Student: Which surface of the target does the binder cover? The target is a DUF2190 domain-containing protein: MPPHMGSIETLKDTAVLTGTVAERRFITLANAQAGLDGVVKGISAMAGVAGDAIPYVAVGIVDMIAGAEIAAPGLVVSDANGQPIAKAANVNVAGLALNAAPIGGRVRILIR

The starting design is a 73-residue minibinder: SYLNQREFDKAILKLFRELAKLSEKDAKKYFEWWKKQNESKLSPNQQKIIELLGYAYFYAGEKLEEIEEFFGI

Tutor: It covers a largely hydrophobic stretch of strands and neighboring loops. Binder helix 3 lies against target I8 and I61, while helix 4 meets target L75, L96, L110 and R112. Every structure and binding outcome here is computed rather than measured.

Student: Call the best design so far the parent. Is the binder swap E62L enhancing, neutral or detrimental?

Tutor: Strongly enhancing, by prediction, so this mutant becomes the parent. Both side chains reach from a binder loop to target P73 and L96, but leucine probably suits those nonpolar neighbors better than a carboxylate, which is costly to take out of water. Binder E66 also gains contact with target G74.

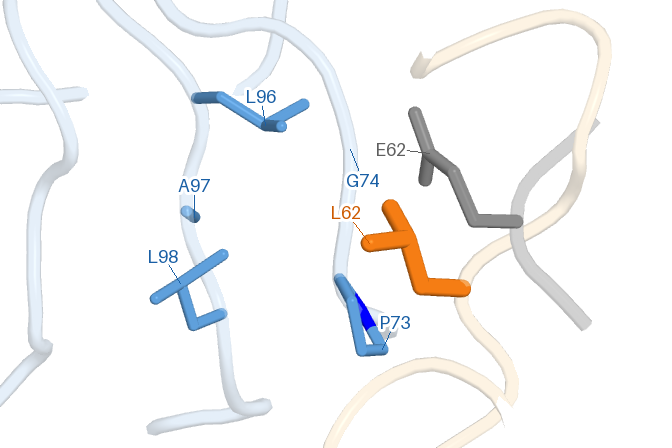
E62L is shown with the old side chain gray, the new one orange, and target residues including P73 and L96 blue. Dashes in these pictures mark polar contacts in a single prediction; the text follows the consensus of the predictions, so the two can differ.

Student: Which binds more tightly, the parent or the mutant with E66P and I73Q?

Tutor: The mutant is predicted to, and both swaps carry forward. In helix 4, proline keeps the contact with target G74 and adds L75, while binder I49 picks up target L110. Binder position 73 has no lasting contact either way, so proline's nonpolar ring is the likelier cause, though neither swap is isolated.

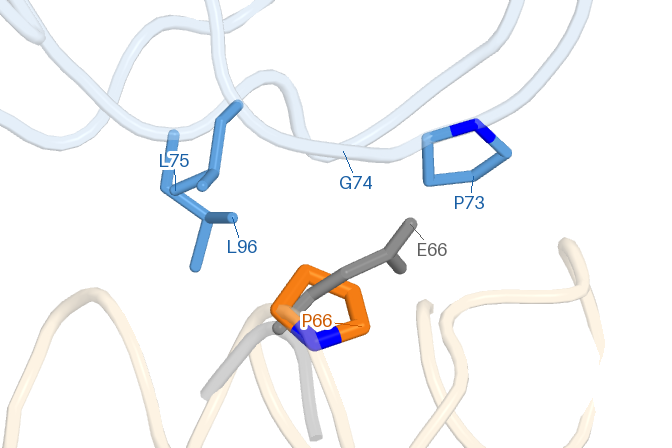
E66P is shown beside target P73, G74, L75 and L96.

Student: Do L62F and F70D make the binder stickier?

Tutor: No, far less sticky in the prediction, with no reliable placement on the target. In the parent, L62 touches target P73 and L96, and F70 nestles among target L75, V93, L96 and L110. A charge there is probably costly, though the bulkier residue at binder 62 may also contribute.

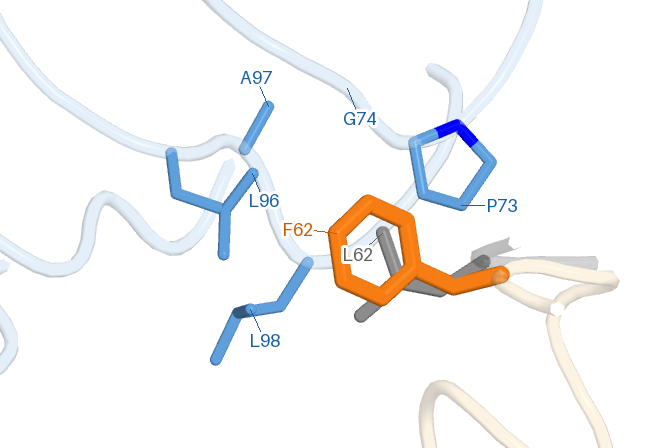
L62F is laid onto the parent's pose, near target P73, L96 and L98.

Student: How would you classify L62D with Q73T?

Tutor: As strongly detrimental to predicted affinity. Aspartate gives up leucine's hold on target P73 and L96, while binder position 73 still has no steady partner. Helix 3 contacts shift too, with binder L53 trading target L110 for L98. This fits a preference for a nonpolar side chain at binder 62.

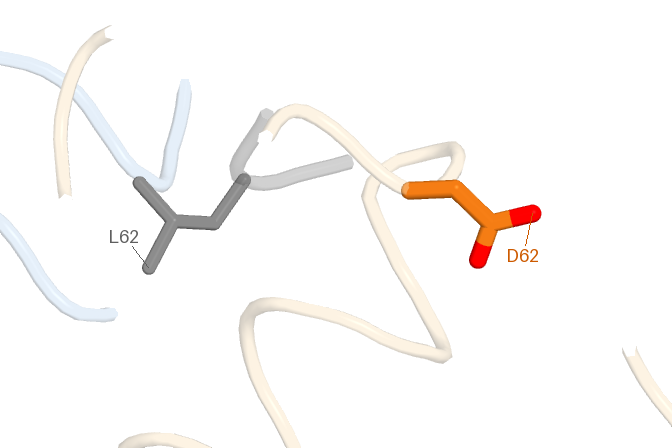
L62D is shown with the parent laid onto the mutant's pose.

Student: Between the parent and a mutant carrying D9N and P66Y, which holds tighter?

Tutor: The parent, as modelled. Asparagine removes the salt bridge from helix 1 to target R112, and binder F71 loses touch with that arginine too. Tyrosine meets target G74 and L75 just as proline does. The losses around target R112 may matter, but so may tyrosine's bulk.

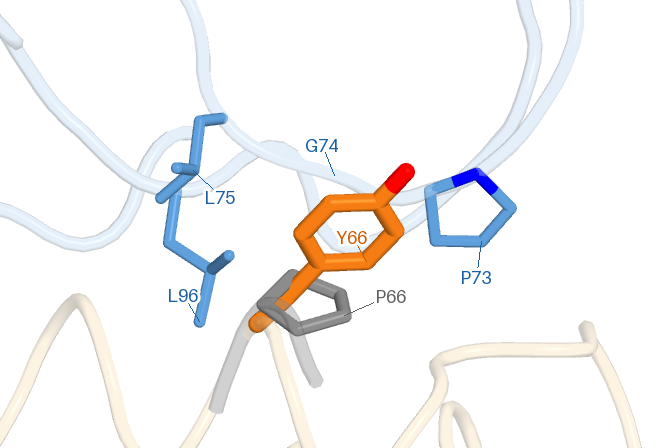
P66Y appears alongside target P73, G74, L75 and L96.

Student: Is the binder stickier with A56S and E69L?

Tutor: No, it is predicted to be about equally sticky, so the parent stays. Serine in helix 3 keeps the contact with target L98 and adds a hydrogen bond to its backbone, perhaps only replacing one to water. Binder position 69 rests on target L75 as either glutamate or leucine.

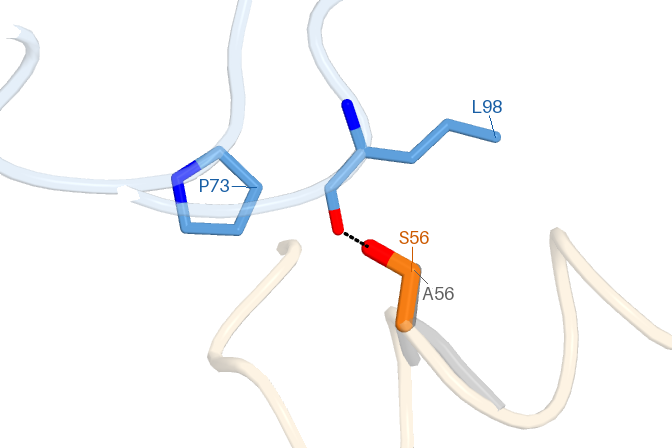
A56S is shown with target P73 and L98.

Student: Are D9Y and G61R together enhancing, neutral or detrimental?

Tutor: Severely detrimental in the calculation, which finds no convincing pose. Tyrosine cannot form the parent's salt bridge to target R112. Binder G61 only grazes target P73, but arginine could crowd that spot or strain a loop shape that glycine allows. Either swap could be responsible.

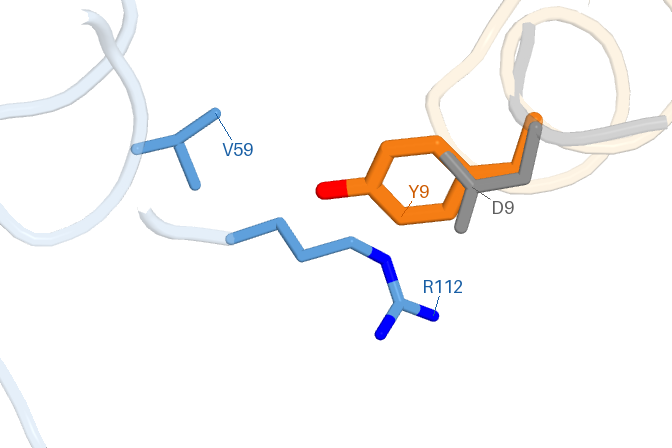
D9Y is overlaid on the parent's pose, with target V59 and R112.

Student: Compare the A60E and F71A mutant with the parent. Which binds more tightly?

Tutor: The parent, by a wide predicted margin; the mutant has no dependable pose. F71A removes a ring lying against target L110 and R112, while A60E puts a charge where helix 3 skims target P73 and L98. Lost packing and a poorly accommodated charge are both plausible causes.

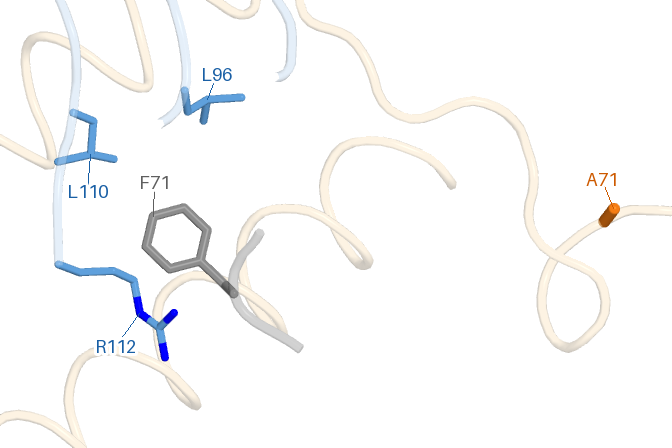
F71A is placed on the parent's pose, beside target L96, L110 and R112.

Student: Do L52W and F71W add stickiness?

Tutor: No, the expected binding is far weaker, and the binder sits differently. Its position 52 leaves target I61 for the patch around L96 and L110, which binder F70 occupies in the parent. Binder position 71 moves from target L110 and R112 to P73. The large rings may not fit the original arrangement.

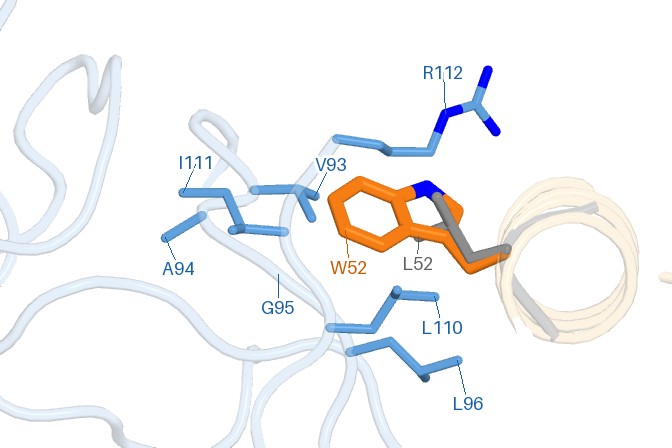
L52W is shown near target L96, L110 and R112, with the parent laid onto the mutant's pose.

Student: What is the effect of F71W paired with I49S?

Tutor: Very detrimental to computed affinity, leaving no trustworthy pose. In the parent, I49 lies against target I61 and L110, and F71 against target L110 and R112. Serine offers less nonpolar surface and tryptophan may be too large. Both mutants containing F71W fare badly, but neither isolates it.

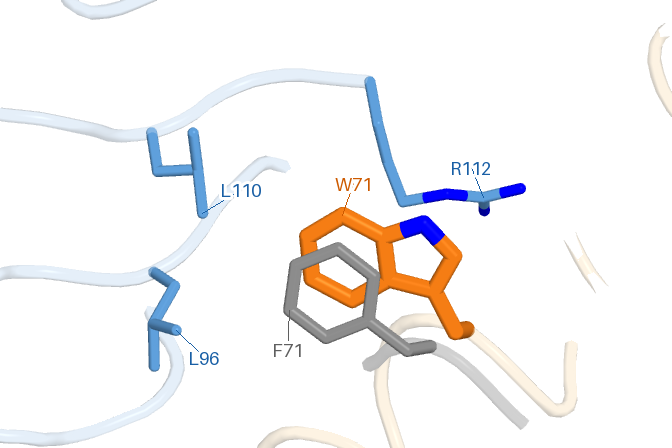
F71W is drawn with target L96, L110 and R112.

Student: And N45D with I49A: does the mutant or the parent bind tighter?

Tutor: Neither; the predictions look equivalent, and the parent is kept. Aspartate still touches target I8 and adds a hydrogen bond to T10. Alanine loses target L110 and only brushes I8 and I61. A gain may offset a loss, or binder 49 may simply not need a large side chain.

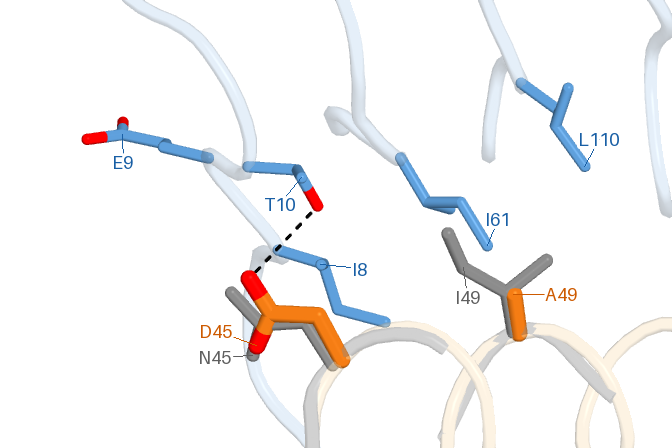
N45D and I49A are shown with target I8, T10, I61 and L110.

Student: Do D9I and L52V make it stickier?

Tutor: Yes, stickier by prediction, and this mutant is the new parent. Where leucine touches target I61, valine also reaches P3, H4 and R108. Binder K48 and E51 gain contacts with target H4, and binder I49 trades target L110 for I8. The shorter side chain may let helix 3 settle against the target's N-terminal segment, though the swaps are not separated. Isoleucine hardly reaches target R112, so that salt bridge appears dispensable here.

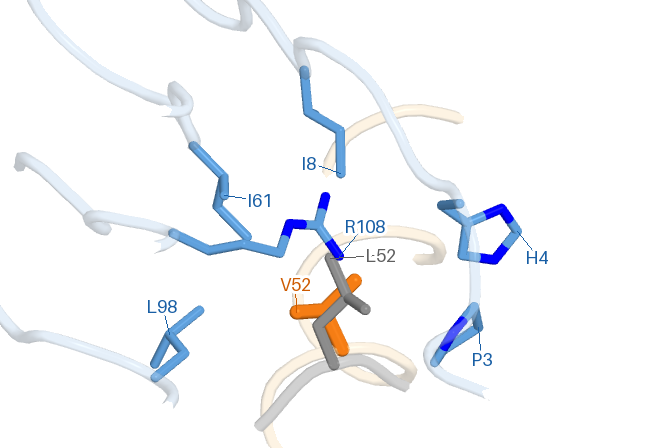
L52V is shown among target P3, H4, I61 and R108.

Student: How does E51T classify?

Tutor: Detrimental, according to the model. Glutamate in helix 3 lies against target H4 and hydrogen-bonds to it, whereas threonine touches target P3 instead. It is probably too short to keep that bond.

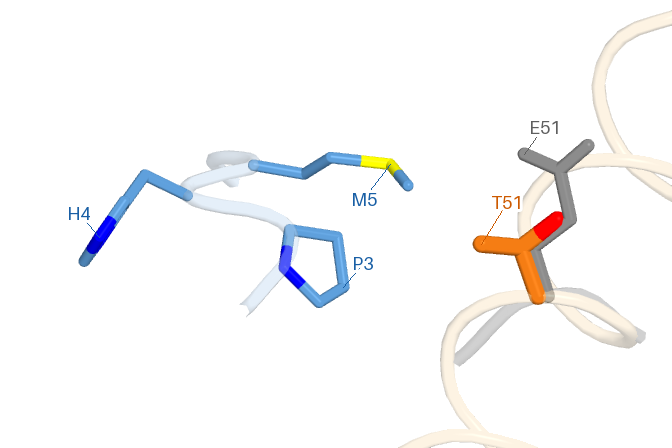
E51T appears next to target P3, H4 and M5.

Student: Which grips more tightly, the F70A mutant or the parent?

Tutor: The parent, by far, in the prediction. The ring contacts target L75, V93, G95, L96, L110, I111 and R112, and alanine retains only L96. Binder K48 and E51 also lose target H4. This lone swap suggests that the ring anchors the wider interface.

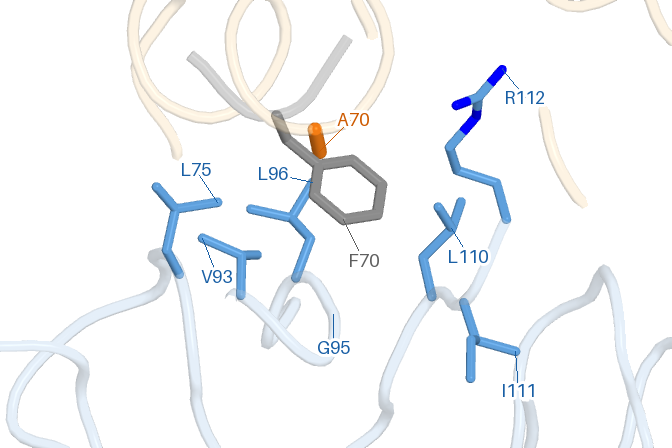
F70A is shown amid target L75, V93, L96, L110 and R112.

Student: Would N45E with K48E be stickier?

Tutor: No, it is modelled as less sticky. Both positions keep touching target I8, and binder E48 forms a hydrogen bond to target H4. However, binder E51 leaves that histidine for target P3, and binder V52 loses P3. The new glutamate at 48 may compete with E51, or the added negative charges may repel along helix 3.

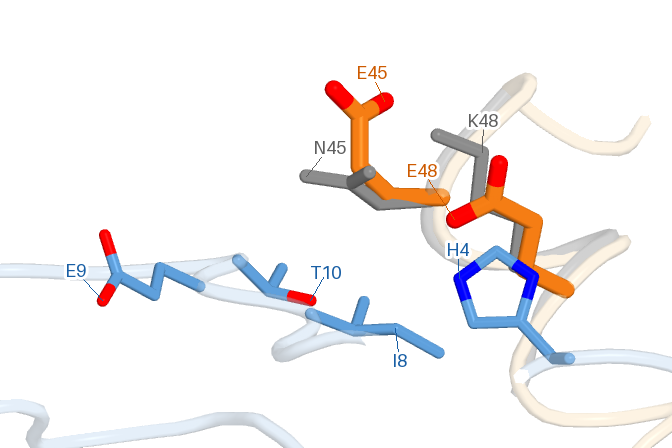
K48E and N45E are drawn with target H4, I8, E9 and T10.

Student: Is K48Q alone enhancing, neutral or detrimental?

Tutor: Detrimental to predicted affinity. Glutamine touches target H4 and I8 as lysine does, and binder E51 adds target P3, so the contacts do not explain the drop. Lysine's positive charge may matter, which would also fit the K48E mutant.

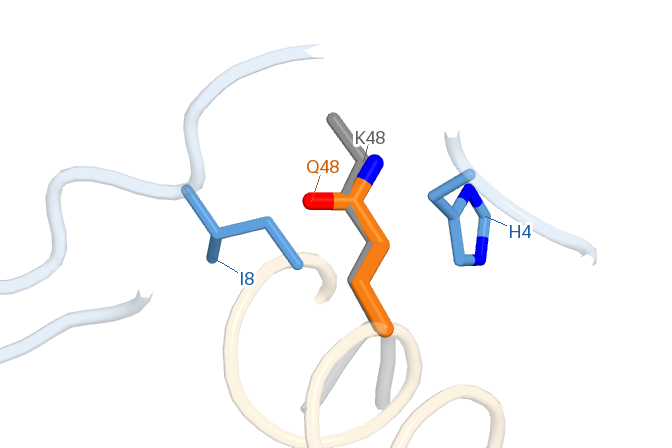
K48Q is shown beside target H4 and I8.

Student: Which design ranks best overall?

Tutor: The one carrying D9I, L52V, E62L, E66P and I73Q, which has a confidently modelled interface and is predicted to bind far better than the start: SYLNQREFIKAILKLFRELAKLSEKDAKKYFEWWKKQNESKLSPNQQKIIEVLGYAYFYAGLKLEPIEEFFGQ

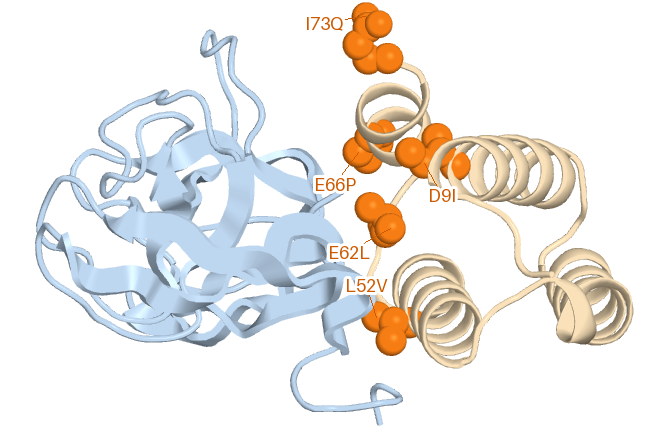
The whole final complex shows the target in pale blue and the binder in pale orange, with side chains that differ from the start as orange spheres.

Student: So what does this target want from a binder?

Tutor: The predictions favor phenylalanine at binder 70, filling the hydrophobic patch around target L75, L96 and L110, and leucine at binder 62, against target P73 and L96. On helix 3 they favor lysine at 48, beside target H4 and I8, and glutamate at 51, hydrogen-bonded to target H4. Single swaps support each of these.

Paired swaps give weaker support for a compact valine at binder 52, proline at 66 and phenylalanine at 71. Binder positions 56 and 69 tolerate some change, and position 9 need not form a salt bridge. The predictions argue against acidic residues at binder 62 or 70 and against trimming the ring at 70. Less certainly, they disfavor tryptophan at binder 52 or 71, and large charged residues at binder 60 or 61.